The target is adenine DNA glycosylase from Flavobacteriaceae.

Target sequence: MKLKKLKVKQRYFNFLVFLSKDNKTILEKRKGKGIWQNLYQFPLIETDDNMAHNDFLKLVKAHSLLNGKTFELHQYNNVPKVHKLSHQHLNTTFWIVNIDLVENGVPFETITDYPVPILIGNFIEVFHF

Starting minibinder sequence: VSEDNIGPNTVSGVTVRWYKQLSDEEVLDLIRTNARSLLDDLIDFGFEAEDLELVVRGNFTATPGRPAEFTVAWVRKPQ

Co-folded model of the target and the binder:
């Protein structure tokens, strides 16, 4: 059998890790097609390449979750975490968003109630909420 | 800290972690949906379904201090 596609796709994941003053974050269930179906993750912005802080900040300011709000944005990992699957590589950056309030957030103590892919689970274990 | 690789014949997998115990139905649904989505991606990438077999491996019981964690993966069949 001859493979139709031999080149591993490069994907660039940017997770928004919200930290509100009342100790809430946002988790979203992945729905539809693709990897990690029905698992939970932080809000995701997929981009065409790795993003520098200034460029990502411009993009996030227009985002529906943050438009018109005051927040601080910090890049958590300076080098993307590459999660490798045979058919794609996920170049992942976590971005910390300090903000006064989030809509429909979950309390920090309930984050472990949600099933997550290992990439998210490893972040949660290291990043003590 | 598991990777999505369960052996040298692993083609692609997903590793899931949870801390609050899930029902059997919830676990089986996660296995089924992720196995299907992975297979669809692999077929699109160029694999044949008949050359692959599904493997599910891990710990399915969450206890205090130790999360449950399993991998669902497609592996290449022996020739």

Every structure and outcome described here is computed, so the verdicts reflect predicted interfaces and not measured affinities.

Round 1 introduces Val11Gln/Gly46Val into the starting binder, the initial template, and the calculation strongly disfavors the pair. In the binder's first strand, Val11 makes a backbone hydrogen bond to target Ser86, whereas Gln11 holds no lasting contact. Loop residue 46 has little contact either way. The binder also loses contacts with target His83, Trp36 and Gly121, suggesting a wider disturbance that either mutation could cause.

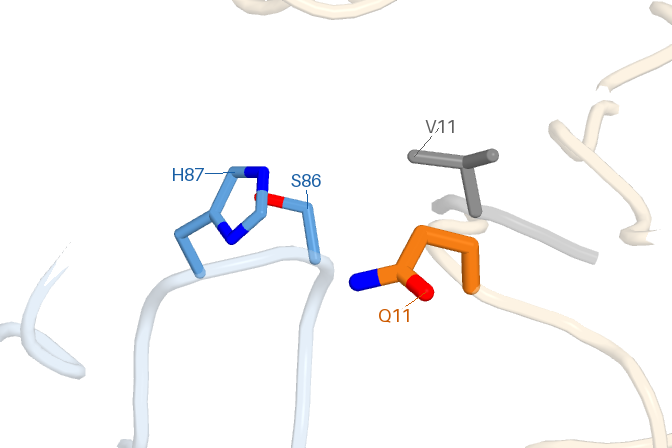
Val11Gln, with the old side chain in gray, the new one in orange, and target Ser86 and His87 in blue. In every panel, a dashed line is a polar contact in that particular model; the description keeps to bonds found in a majority of the models.

Round 2, Arg17Lys/Leu42Val, is disfavored. On the first strand, Lys17 keeps arginine's backbone pairing with target Val116, packing against Ile118 and salt bridge to Glu125, but loses Gly121 and Asn122. Val42, in the first helix, still meets target His87. Lysine's single amine probably cannot replace the branched guanidinium network, although neither mutation is tested alone.

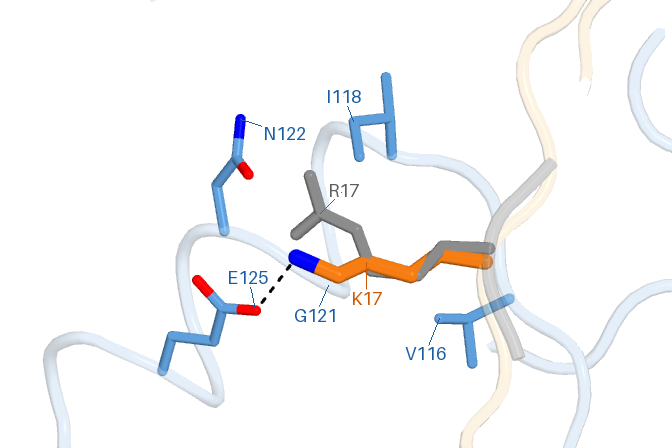
Arg17Lys beside target Val116, Ile118, Gly121, Asn122 and Glu125.

Round 3 makes Tyr19Gly/Asp41Glu, which is favored and becomes the template. Loop residue 19 gives up packing on target Thr112 and a hydrogen bond to Glu125 for a backbone pairing with Thr112. In the helix, Asp41 only rests against target His87, while Glu41 also packs against Gly34 and hydrogen-bonds to His87, Gln88 and the Ile35 backbone. The extra methylene plausibly brings the carboxylate within reach of these partners, but both mutations may contribute.

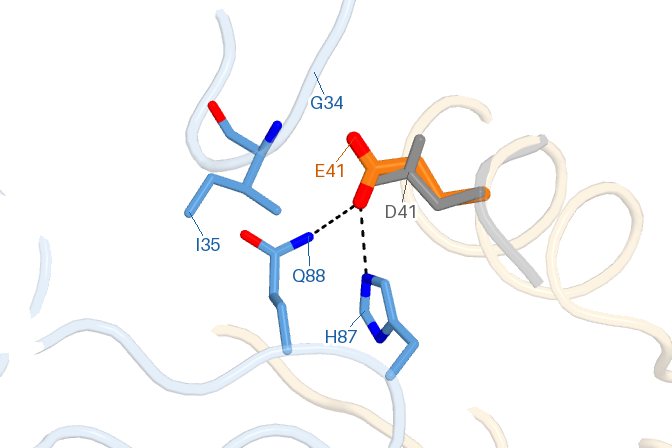
Asp41Glu with target Gly34, Ile35, His87 and Gln88.

In round 4, Ser2Phe makes essentially no difference and is not kept. Near the binder's amino terminus, Ser2 has no stable partner, while Phe2 lies against target Leu85 and Ser86. The added packing brings no predicted benefit.

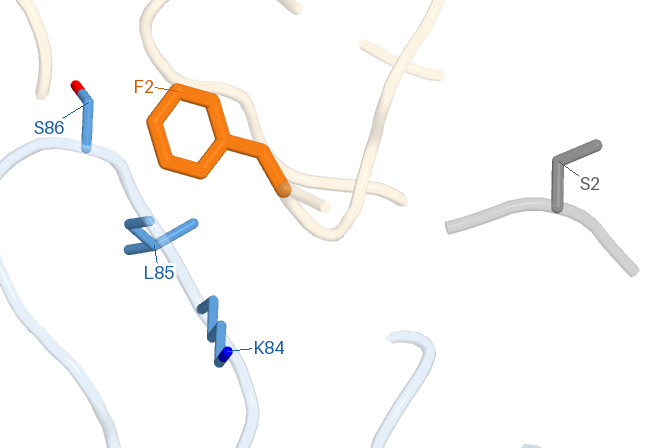
Ser2Phe near target Lys84, Leu85 and Ser86, with the old binder overlaid on the new pose.

Round 5 tries Ser12Thr/Phe45Tyr, and the calculation is indifferent, so the template stands. Either side chain at strand position 12 only grazes target residues 85 to 87. On the helix, Tyr45 retains phenylalanine's contacts with target Leu6 and His87 but not Lys7. Binder Val11 also loses its backbone pairing with target Ser86, at no evident net cost.

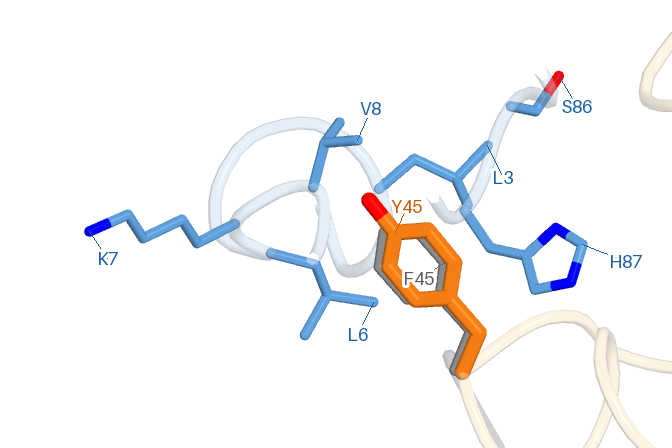
Phe45Tyr among target Leu3, Leu6, Lys7, Val8, Ser86 and His87.

Val11Leu/Val27Ile, in round 6, is favored by the calculation, and both mutations are carried forward. Leu11 preserves the backbone hydrogen bonds to target Ser86 and adds packing there, while neighboring binder Ser12 settles against target Leu85. Packing between binder Leu30 and target Pro115, and between binder Glu41 and target Gly34, drops out. Helix residue 27 has no persistent target contact in either form, so leucine's longer reach is the likelier explanation, though Ile27 could act through the fold.

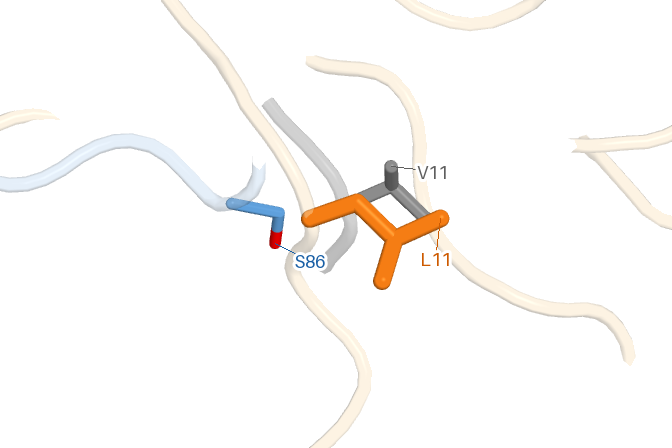
Val11Leu next to target Ser86.

Round 7 tests Leu11His/Phe45Ile, a disfavored combination. His11 loses the hydrogen bonds and packing at target Ser86, and Ile45 keeps target His87 but no longer reaches Leu6 or Val8. Hydrogen bonds from binder Asp4 and Ser12 to target His83 and His87, respectively, also disappear. Both sites shed contacts, so the blame cannot be divided.

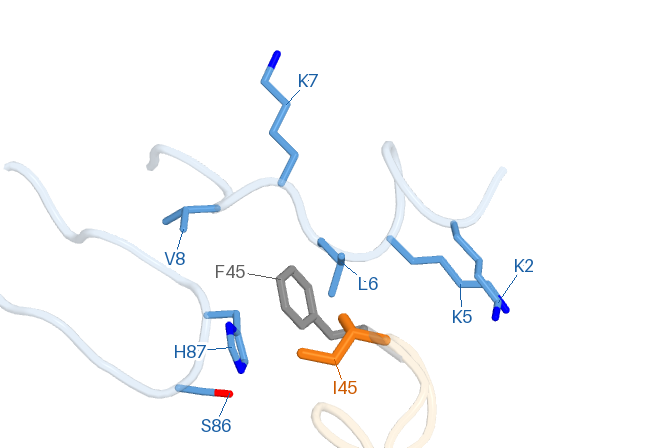
Phe45Ile with nearby target residues, including Leu6, Val8 and His87.

Round 8 brings Val16Ala/Gly19Met, which the calculation disfavors. On the strand, Val16 spans target Leu39 and Pro115, whereas alanine reaches only Leu39. Met19 keeps the backbone bond to target Thr112 and adds packing on it. Thinner hydrophobic cover at position 16 is a plausible cause, but losing glycine's conformational freedom may also matter.

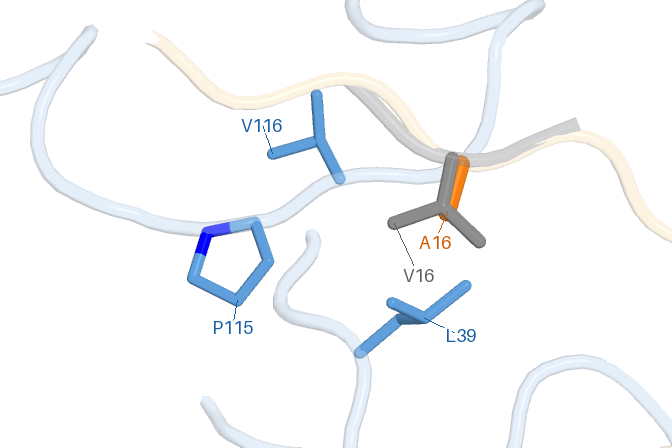
Val16Ala facing target Leu39, Pro115 and Val116.

With Phe47Tyr, round 9 comes out level with the template, which is retained. This binder loop residue shifts from target Met1 to Leu3, and binder Ser12 gains a hydrogen bond to target Ser86. The two rings appear interchangeable here.

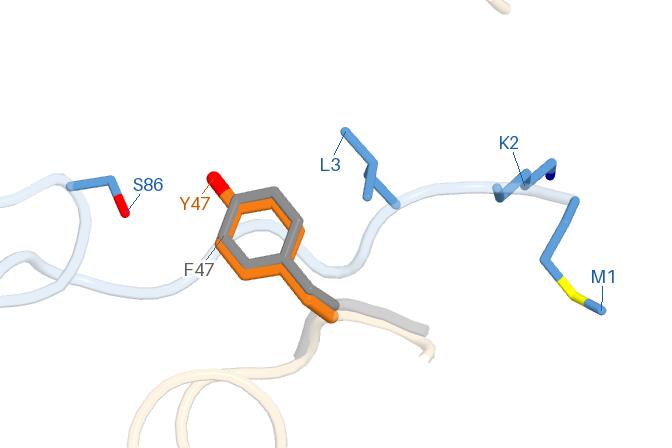
Phe47Tyr near target Met1, Lys2, Leu3 and Ser86.

Round 10, Arg17Tyr/Leu42Gln, is heavily disfavored. Tyr17 keeps the backbone pairing with target Val116 and packs broadly, but replaces the Glu125 salt bridge with a hydrogen bond and loses the hydrogen bonds to Gly121 and Asn122. Gln42 hydrogen-bonds to target His87 where leucine packed, and binder Leu11 loses its backbone pairing with target Ser86. Together with round 2, this suggests that arginine's charge and multiple donors both count, although position 42 changes in both rounds.

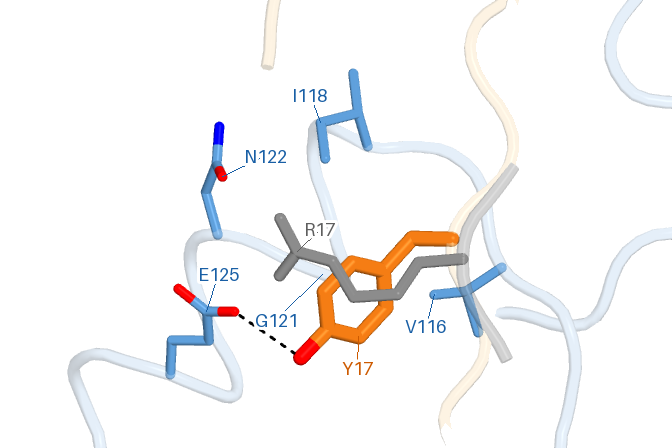
Arg17Tyr beside target Val116, Ile118, Gly121, Asn122 and Glu125.

In round 11 the mutations are Leu22Phe/Leu30Ile, and the result is disfavored. Loop residue 22 touches target Pro115 before and after. In the helix, Ile30 keeps target Leu39 and trades Asn38 for Pro115, while binder Ser37 gains a hydrogen bond to target Gln37. These contacts do not readily explain the decline.

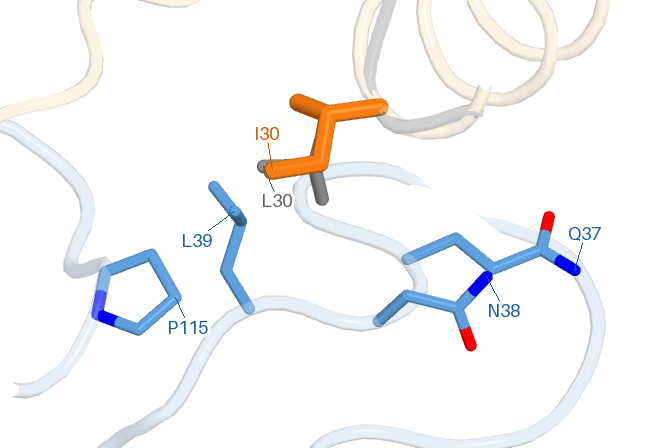
Leu30Ile with target Gln37, Asn38, Leu39 and Pro115.

Round 12 makes the single mutation Glu41Ser, and the calculation disfavors it. Serine still hydrogen-bonds to target His87 but loses the packing there and the bond to Gln88. Binder Ser12 and Asn34 lose contacts as well. This isolates position 41 and supports the inference that glutamate's length, perhaps with its charge, lets the helix engage both target residues.

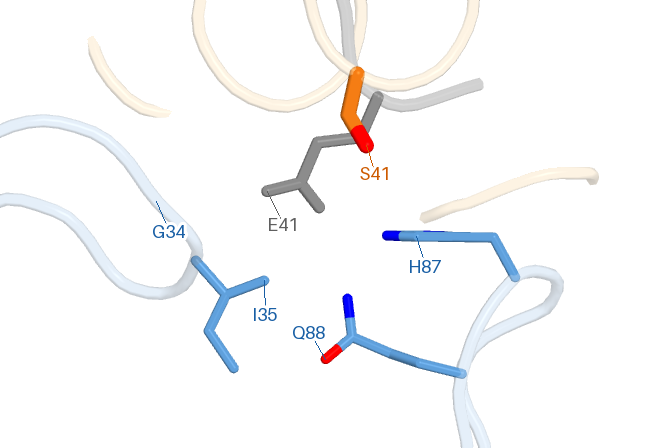
Glu41Ser opposite target Gly34, Ile35, His87 and Gln88.

Phe45Tyr/Arg76Phe is disfavored in round 13. Tyr45 holds target His87 but loses Leu6 and Val8, while Phe76, in the third strand, packs against target Met1, which arginine only brushes. Because Tyr45 is tolerated in round 5, the cost may come from Phe76 or from how tyrosine sits in this template.

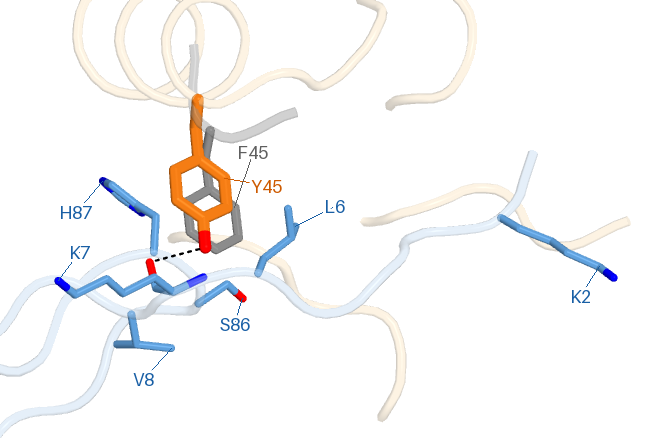
Phe45Tyr among target Lys2, Leu6, Lys7, Val8, Ser86 and His87.

Round 14 combines Leu11Lys/Glu41Asp and is disfavored too. Lys11 keeps a hydrogen bond to target Ser86 but loses the backbone pairing and packing, and binder Ser12 lets go of the same target loop. Asp41 retains target His87 yet misses Gln88. That fits a need for reach at position 41, though Lys11 may share the cost.

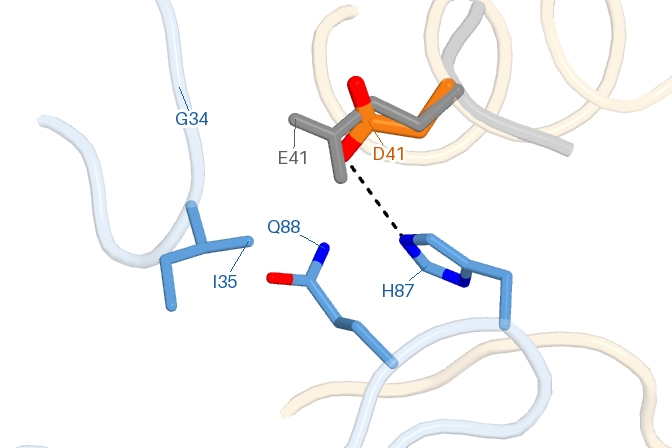
Glu41Asp with target Gly34, Ile35, His87 and Gln88.

Round 15, Val16Thr/Asn34His, is neither favored nor disfavored, and the template stays. Threonine, close to valine in shape, maintains packing on target Leu39 and Pro115. In the helix, His34 keeps the hydrogen bond to the target Gln37 backbone and exchanges asparagine's Trp36 contacts for packing on Leu39.

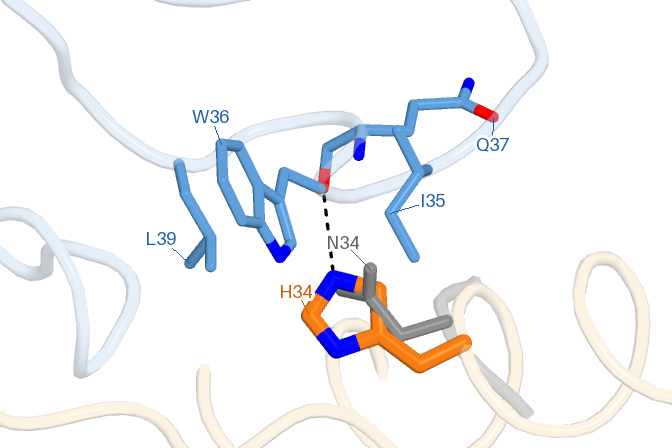
Asn34His alongside target Ile35, Trp36, Gln37 and Leu39.

Round 16 installs Leu30Phe/Phe45Trp, which is disfavored by a wide margin. Phe30 adds target Pro115 to Asn38 and Leu39. Trp45 loses target Leu6 but gains Lys5, Lys7 and a backbone bond with Lys4, and binder Asp44 forms a salt bridge to target Lys5. Meanwhile, binder Ser12 loses target Leu85, Ser86 and His87. The larger rings may displace that loop, but similar losses accompany the smaller decline in round 14, so the explanation is incomplete.

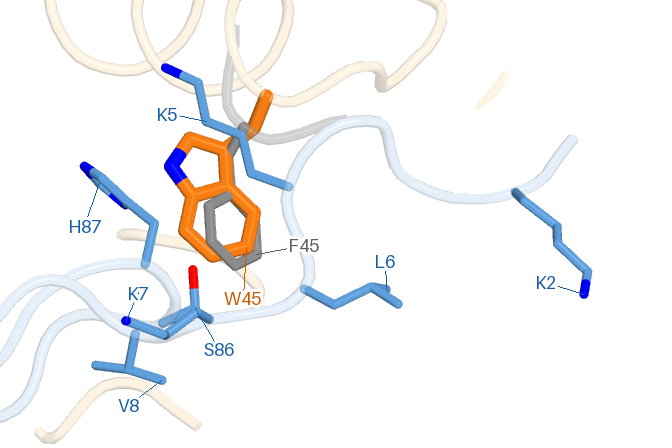
Phe45Trp with target residues including Lys5, Leu6, Lys7, Val8 and His87.

Round 17 makes Trp18Val, which the calculation favors, giving a new template. On the first strand, tryptophan packs only against target Pro115, whereas valine meets both Tyr114 and Pro115. Binder Leu22 loses target Pro115, but binder Phe45 and Glu69 pick up target Lys7 and Ile118, respectively. A compact, beta-branched residue suits a strand and may let this one seat more closely.

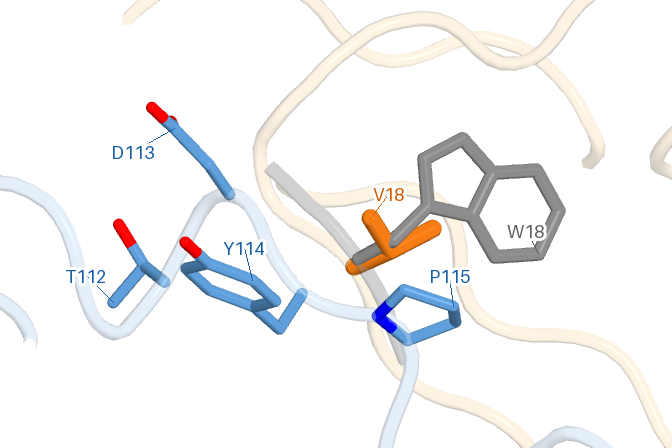
Trp18Val beside target Thr112, Asp113, Tyr114 and Pro115.

In round 18, Leu38Tyr leaves the prediction about where it was and is not adopted. Helix residue Leu38 scarcely reaches target Ile35 and His87, while tyrosine packs against both. Binder Val14 gains target Pro117, but binder Asn34 loses its packing on target Trp36, possibly offsetting the additions.

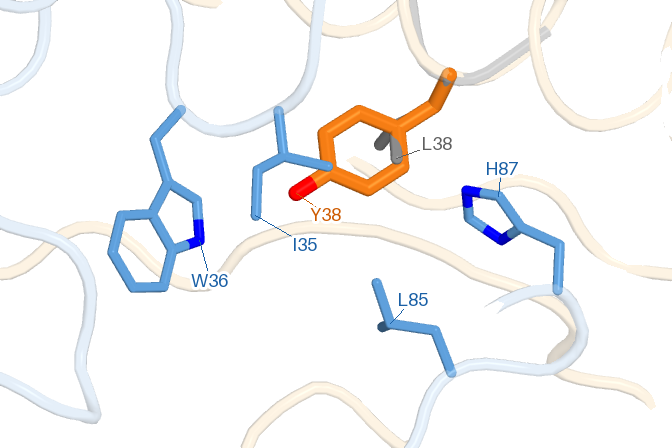
Leu38Tyr near target Ile35, Trp36, Leu85 and His87.

The best design is the round 17 template, carrying Val11Leu/Trp18Val/Tyr19Gly/Val27Ile/Asp41Glu. It is strongly favored over the starting binder, and its interface is predicted with confidence.

Final sequence: VSEDNIGPNTLSGVTVRVGKQLSDEEILDLIRTNARSLLDELIDFGFEAEDLELVVRGNFTATPGRPAEFTVAWVRKPQ

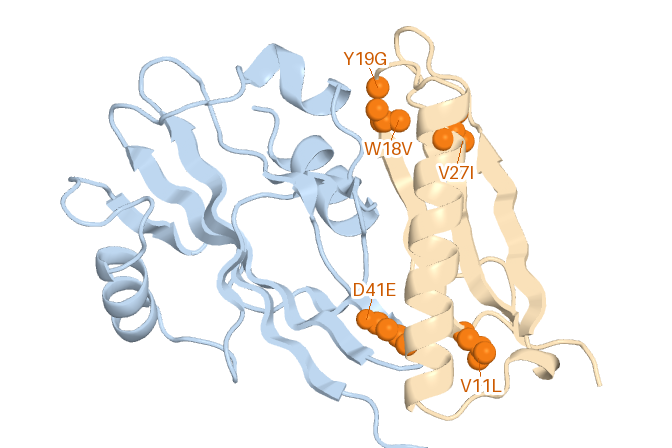
The final complex, with the target in pale blue, the binder in pale orange and side chains that differ from the start as orange spheres.

The predictions favor a binder whose first strand and following loop make backbone hydrogen bonds from positions 11, 15, 17 and 19 to target Ser86, Ile118, Val116 and Thr112, respectively. The preferred residues there are leucine at 11, a valine-sized side chain at 16, valine over tryptophan at 18, glycine at 19, and arginine at 17 to engage target Gly121, Asn122 and Glu125. On the helix, they favor Glu41 reaching target His87 and Gln88, Leu30 against target Asn38 and Leu39, Leu42 against target His87, and Phe45 bridging that histidine and target residues 6 to 8. Among these, only the preferences at 18 and 41 rest on single mutations.

The changes to avoid are a shorter side chain at 41 and, on the evidence of paired mutations, polar residues at 11, alanine at 16, replacements for Arg17, Leu30 or Leu42, and isoleucine or tryptophan at 45. New aromatic contacts at 2, 38 and 47 bring no predicted gain, while many disfavored designs loosen the binder's modelled hold on target residues 85 to 88.